# Designing a minibinder against a Methylomicrobium response regulator

The target, a response regulator transcription factor from Methylomicrobium, offers a helical surface where small and aliphatic side chains lie beside glutamates, lysines and an arginine. A binder must cover the nonpolar part while accommodating charges of both signs. Structures and outcomes here are all computed, so experiments might tell a different story.

Target sequence: MSLRLILADDHQLVREALRALLEKEADIAVVGEAADGRELLQRVAELQPDMVIIDISMPDIDGIAATRRLHADYPSIKVIALSMFCNPQYTLEILAAGASAYVAKASAGEHLLQAIHQVAANKRYLSPKIAAELAGDSVHAKAADYVSNLDRREFDVMKLLVEGLTSSEIADRLQLSELTVETDRRIILQKLNCNNLADLIKYAIRHGLTFF

Starting 69-residue binder: SRERMRRIIRTVLDILINVVIRPIARGKNPEEYQEILEELRRLLRKLRSGDYGEEDRETLRRILRALRQ

Backbone model:
Amino acid sequence: MSLRLILADDHQLVREALRALLEKEADIAVVGEAADGRELLQRVAELQPDMVIIDISMPDIDGIAATRRLHADYPSIKVIALSMFCNPQYTLEILAAGASAYVAKASAGEHLLQAIHQVAANKRYLSPKIAAELAGDSVHAKAADYVSNLDRREFDVMKLLVEGLTSSEIADRLQLSELTVETDRRIILQKLNCNNLADLIKYAIRHGLTFF
Amino acid sequence: SRERMRRIIRTVLDILINVVIRPIARGKNPEEYQEILEELRRLLRKLRSGDYGEEDRETLRRILRALRQ
């Protein structure tokens, strides 16, 4: 049984190099390619892959937007983001958009296959360098007081938000309404002094509330 | 831009080096992989020194075709 992947990158040489890497693996099949976010959404509808590898540095803002759109419309499709740049802020944004992994293109030969296999096993993946940069020295931070302000339901919702589940998926998992989940999301952000989901993911990583 | 293209080529070379190193590390070490690895490293050196040109692009495409077979 092969994992069916689509590659989205605006550079043909990069897509060819990635195919050379991926097609050596018997359990991986590259079933399509896309050069931009609009083409990617079309290919996904046509081919229904298991996984999409997206260059978030494609020539418009579509890489993050395409990830968000895929997460909303096709939540079972796993998204692995690639980037030319190792940037913690982009990592937080793409994770908040619903990606399961972020890998620097320069280290894709070293790390992409591991990311694919972990994501196929329903885990999230961050390269060691990005994971370390997001953690910083937060083990020494005193932000644990904010977590104590969450009640049990809010804490359960917070953990699932950080894991990338949609409000609908969280609602189903916890047997809550979507309205309740959306309300809890706002309360959680307020109590943890976070402005958005990317801030929440950063908070959770820095305080050991999740490990990738 | 020239700097963006350089980063793209660097990325491609890094990926392909890993494609070649994996069979070698697994004990599948045909002479072709060793020759390709040497060529990839030479291309990387040329890219770093600014000597990467059109002939090197053709070499890179040949290597890609060989590795995709």

The binder lays helix 1 across the target's Leu13, Val14, Ala17, Leu18, Ala20 and Leu21, while helix 3 reaches Glu16, Arg19, Glu23 and Lys24. Each round alters the template, meaning the best design so far.

Round 1. With I8T and T11V in helix 1, L67E in helix 3 and Q69E at the tail, predicted affinity is much lower. The binder adopts a different pose, losing contacts from position 8 to the target's His11, from 11 to Lys105, and from the backbone of 67 to Lys24. Position 69 has no steady contact either way. No single substitution can be blamed.

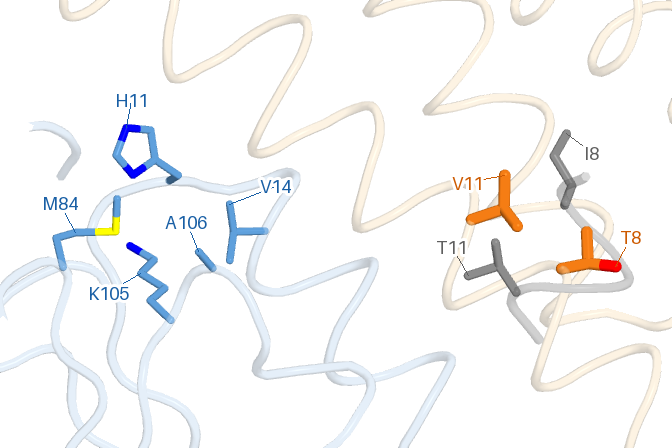
I8T and T11V near the target's His11, Met84 and Lys105, with old side chains gray, new ones orange and target residues blue. Throughout, dashed lines are the polar contacts of just the one model drawn; the description keeps to bonds found in a majority of the models.

Round 2. L16N, in helix 1, is predicted to impair binding severely. Leucine rests against the target's Ala17, whereas the asparagine variant has no reliable placement. An alanine methyl offers an amide no hydrogen-bonding partner, which may contribute.

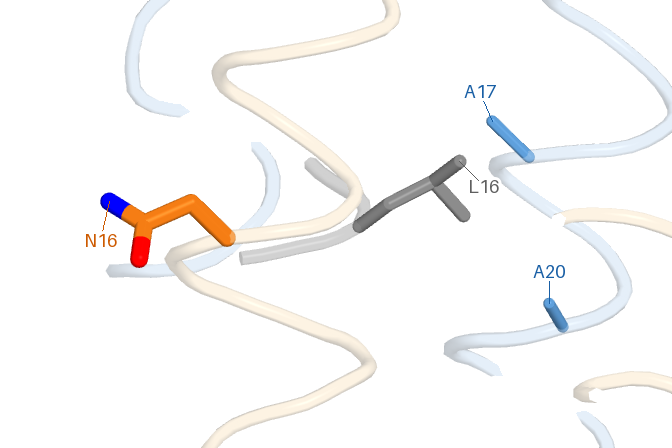
L16N, overlaid on the template's pose, near the target's Ala17 and Ala20.

Round 3. R68Q, at the end of helix 3, lowers predicted affinity. Arginine lies against the target's Arg19 and Ala20 and forms a salt bridge with Glu23; glutamine only grazes Glu16 and Ala20. Elsewhere, binder Arg7 and Asn18 gain contacts with Phe212 and Glu110, but binder Arg22 loses its hydrogen bond to the Gly109 backbone. Arginine's reach and salt bridge seem worth the nearby like charge of Arg19.

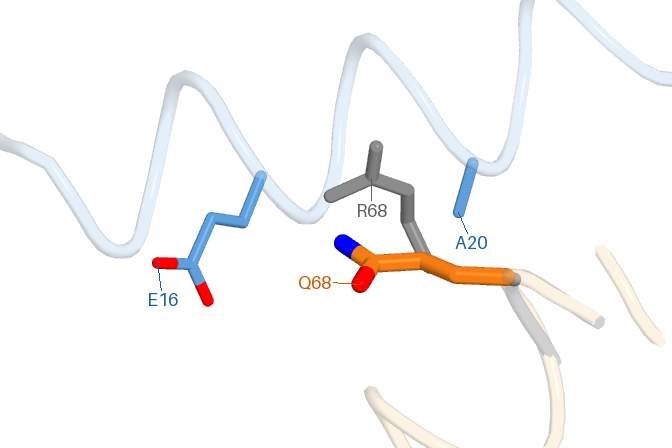
R68Q near the target's Glu16 and Ala20, with the old binder overlaid on the new pose.

Round 4. D14N and R22L in helix 1, with R61V and L67F in helix 3, give far lower predicted affinity. In a different pose, binder Asn14 hydrogen-bonds to the target's Glu110, and position 22 leaves Gly109 and Leu113 for Met84. Position 67 loses its bond to Lys24, and 61 still has no steady partner.

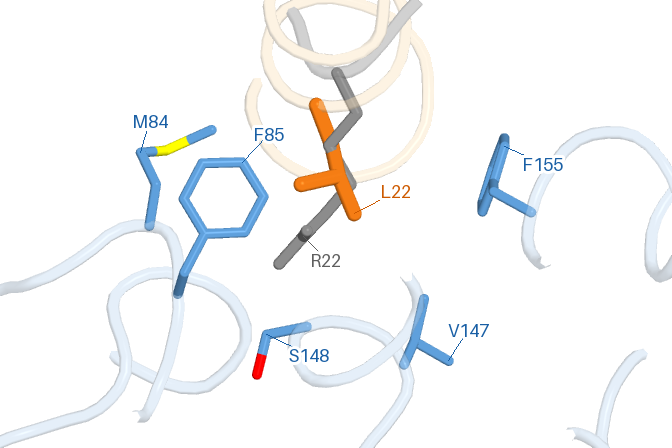
R22L near the target's Met84 and Phe85, with the old binder overlaid on the new pose.

Round 5. V12R, in helix 1, is predicted to impair binding greatly. Valine sits against the target's Leu13, Val14 and Ala17, and with arginine no dependable pose emerges. This nonpolar patch probably cannot accommodate a long, charged side chain.

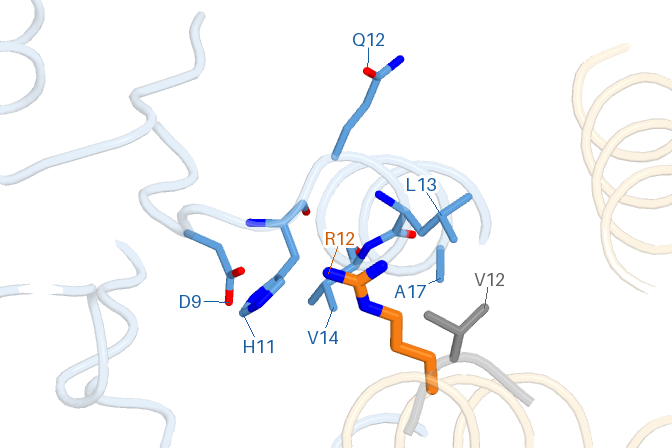
V12R, overlaid on the template's pose, near the target's Leu13, Val14 and Ala17.

Round 6. Combining R4M, R7A, V19E and R26Q in helix 1 sharply lowers predicted affinity. Binder Arg7 normally touches the target's Met84, and Val19 covers Ala20, Leu21 and Lys24, while Arg4 and Arg26 make little or no contact. The variant cannot be placed with confidence. Burying a carboxylate at 19 is a plausible cause, though not an isolated one.

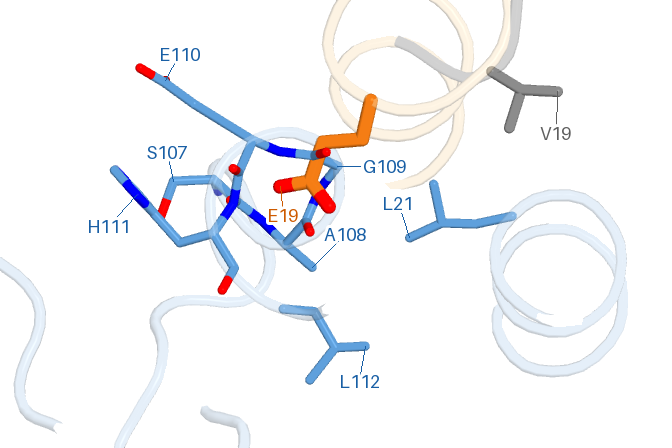
V19E, overlaid on the template's pose, near the target's Leu21, Gly109 and Glu110.

Round 7. For I8T, I15L and L16M in helix 1, plus R68N in helix 3, predicted affinity is much lower. No convincing pose remains. The set disturbs several contacts at once, including binder Ile15 against the target's Ala17, Leu18, Leu21 and Ala108, and the Arg68 salt bridge. Leucine and methionine keep the hydrophobic character, but may not reproduce the shape.

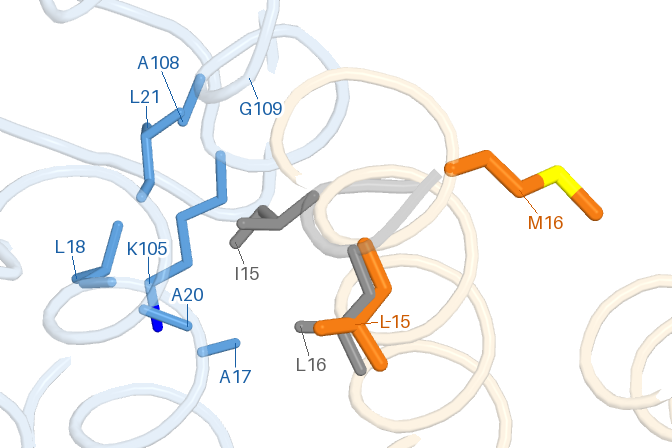
I15L and L16M, overlaid on the template's pose, near the target's Ala17, Leu18 and Leu21.

Round 8. T11Q, in helix 1, is predicted to impair binding. Threonine packs against the target's Lys105; glutamine finds no lasting partner, the pose shifts, and binder Val19 loses Ala20. A compact, branched side chain may fit here better than a long, flexible one.

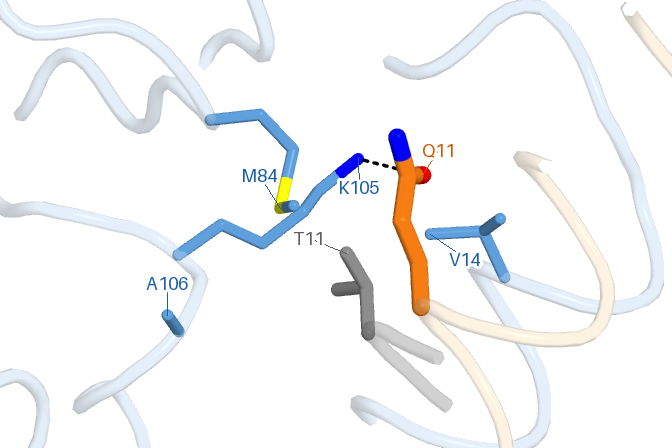
T11Q near the target's Met84 and Lys105.

Round 9. R4F, I8L, L16E and R26Q, all in helix 1, bring a large fall in predicted affinity. With no trustworthy pose, the fate of the contacts with the target's His11 and Ala17 is unclear. Glutamate at 16 is a suspect, given round 2, but the other substitutions may contribute.

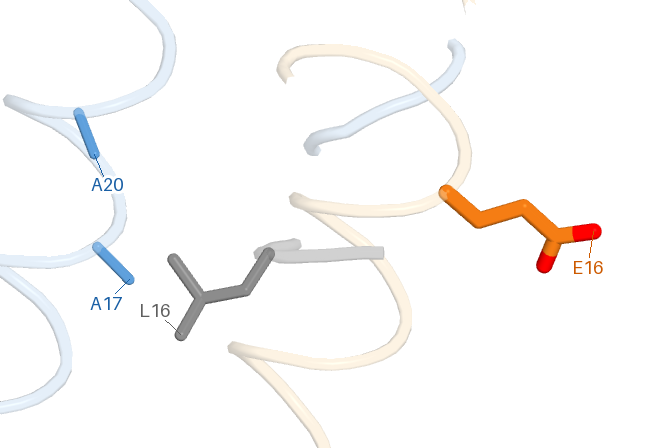
L16E, overlaid on the template's pose, near the target's Ala17 and Ala20.

Round 10. N18Q, in helix 1, raises predicted affinity. Asparagine touches the target's Gly109, and glutamine reaches Glu110 as well. The extra methylene seems to extend the packing while keeping a polar tip beside the acid. This variant becomes the template.

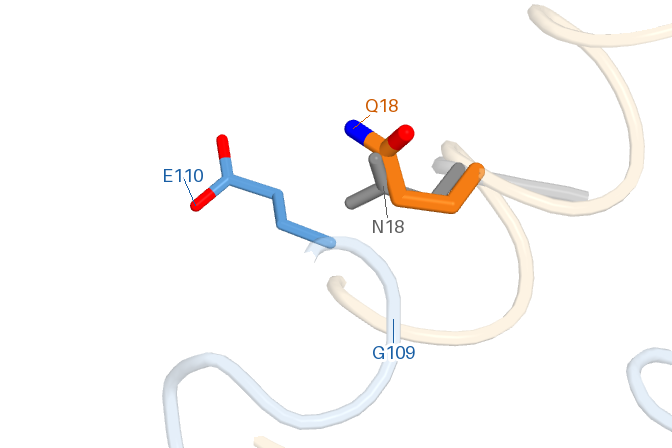
N18Q beside the target's Gly109 and Glu110.

Round 11. With L16V in helix 1, predicted affinity is far lower. The pose shifts, and valine touches the target's Leu13 and Val14 in addition to Ala17, so more contacts need not mean a better fit. Since asparagine also fares badly, leucine's size and shape appear to matter along with its hydrophobicity.

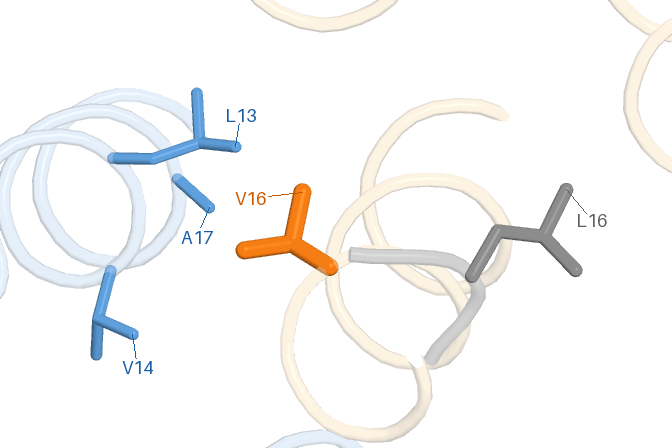
L16V near the target's Leu13, Val14 and Ala17, with the old binder overlaid on the new pose.

Round 12. R4M, I8T and T11V in helix 1, with L64V in helix 3, are predicted to improve binding. Binder Met4 meets the target's Phe85, Thr8 keeps His11, and Val11 adds Met84 to Lys105. Val64 retains Glu16 but gives up Ala17, while binder Leu60 gains Leu13. Added nonpolar packing may explain the gain, though the credit is shared. I8T and T11V also appear in round 1, so their company evidently matters. All four enter the template.

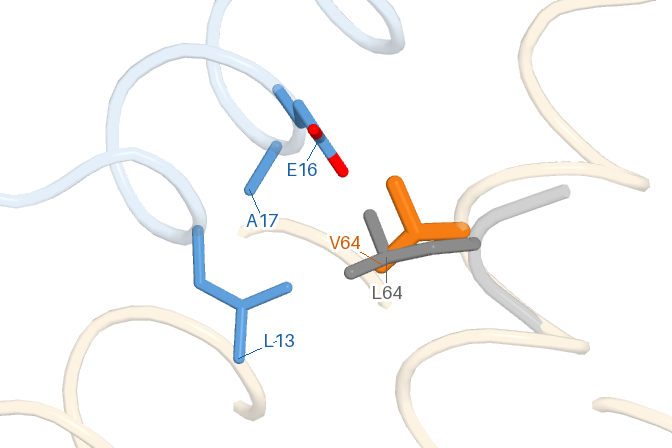
L64V near the target's Leu13, Glu16 and Ala17.

Round 13. V11A and R22K in helix 1, with L60F and L67R in helix 3, are predicted to impair binding heavily. The binder docks differently: position 11 loses the target's Met84 and Lys105, 60 loses Leu13, and 67 loses Lys24. Binder Lys22 lands on Met84, as leucine does in round 4. The individual effects cannot be separated.

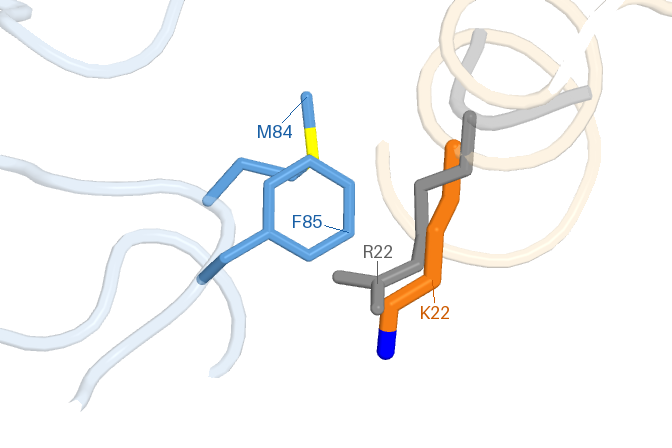
R22K near the target's Met84 and Phe85, with the old binder overlaid on the new pose.

Round 14. K28E, in the loop after helix 1, leaves predicted affinity essentially unchanged. Neither side chain steadily touches the target, which probably explains why reversing the charge matters so little. The template keeps lysine.

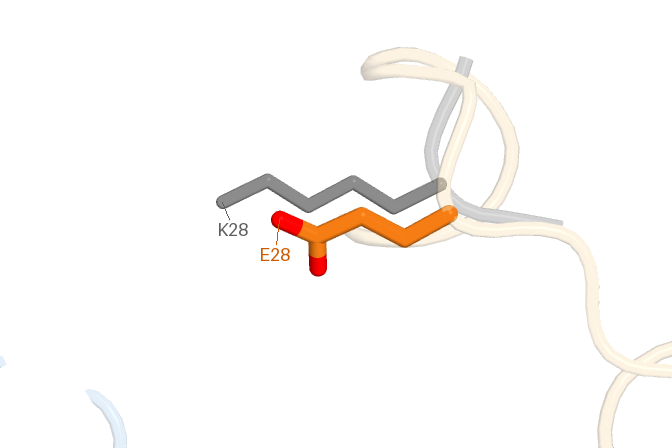
K28E, with no target residue close enough to draw.

Round 15. Predicted affinity is much lower with Q18V in helix 1. Valine holds the target's Gly109 but loses Glu110, and the pose shifts. Asparagine also lacks that contact at a smaller apparent cost, so valine's branching or lack of polarity may add to the penalty.

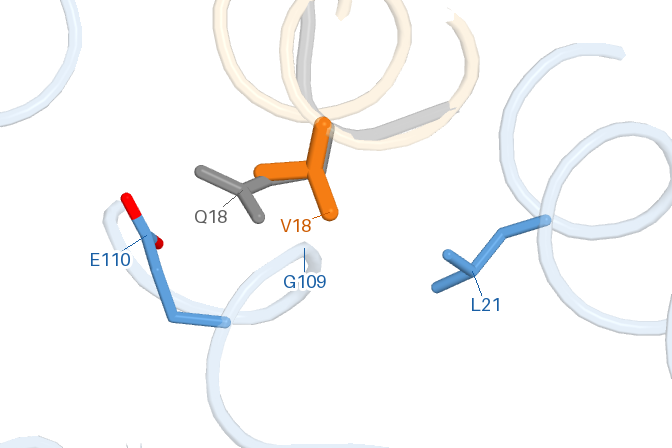
Q18V near the target's Gly109 and Glu110, with the old binder overlaid on the new pose.

Round 16. P23Q, late in helix 1, gives higher predicted affinity. Proline has no steady contact, whereas glutamine lies against the target's Lys24. Binder Val19 also gains Lys24, Arg22 settles on Leu113, and Arg26 forms a salt bridge with Glu25, although Ile15 loses Leu21. Removing proline may let the helix run more regularly along the target. The substitution joins the template.

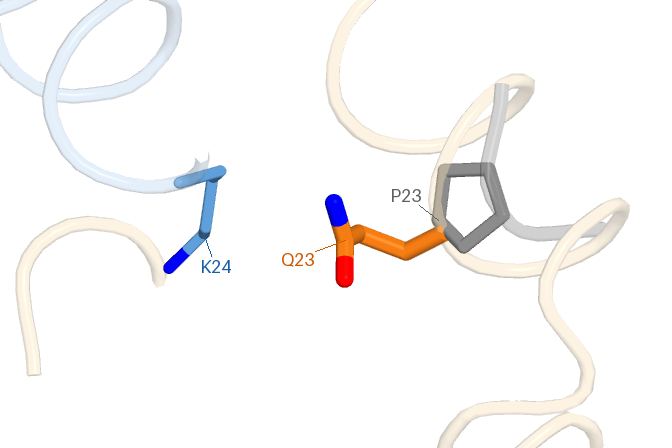
P23Q beside the target's Lys24, with the old binder overlaid on the new pose.

Round 17. L67P, in helix 3, is predicted to impair binding. The backbone hydrogen bond to the target's Lys24 disappears, and binder Arg68 leaves Arg19 and Ala20. Binder Val64 gains Leu13 and Arg65 forms a salt bridge with Glu16, apparently without compensating. Proline probably distorts the end of the helix.

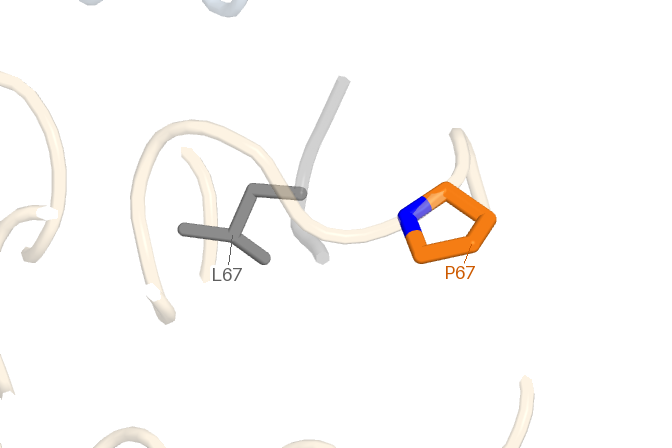
L67P, with the old binder overlaid on the new pose and no target residue close enough to draw.

Round 18. V64Y, in helix 3, lowers predicted affinity. Both side chains touch the target's Glu16, but with tyrosine, binder Arg68 loses its packing against Arg19 and Ala20. The bulky ring may hold this part of the helix away.

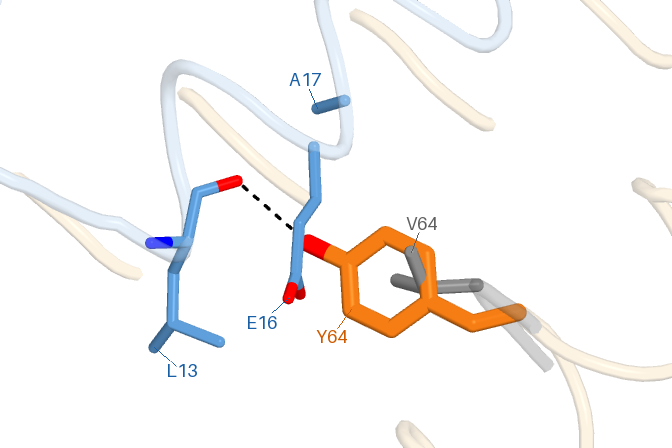
V64Y near the target's Leu13, Glu16 and Ala17.

The best design comes from round 16 and carries R4M, I8T, T11V, N18Q, P23Q and L64V. Its predicted affinity is far higher than the starting binder's, and its interface is modelled with confidence.

Final binder: SREMMRRTIRVVLDILIQVVIRQIARGKNPEEYQEILEELRRLLRKLRSGDYGEEDRETLRRIVRALRQ

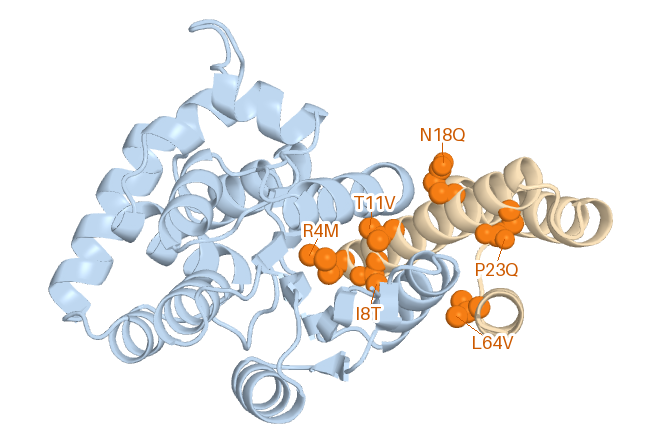
The final complex, with the target pale blue, the binder pale orange and side chains that differ from the start as orange spheres.

The predictions favor an aliphatic core on binder helix 1: Val12 against the target's Leu13 and Val14, Ile15 against Ala17 and Leu18, Leu16 against Ala17, and Val19 against Ala20, Leu21 and Lys24. A compact, branched residue at 11 suits Met84 and Lys105. Longer polar side chains suit the rim, with binder Gln18 at Gly109 and Glu110, Gln23 at Lys24, and Arg22 and Arg26 pairing with Glu25. On helix 3, the models prefer a modest aliphatic residue at 64, an undisturbed backbone at 67 for Lys24, and arginine at 68 for Glu23. They disfavor charge in the core, replacing Leu16, valine at 18, aromatic bulk at 64, and proline at 23 or 67.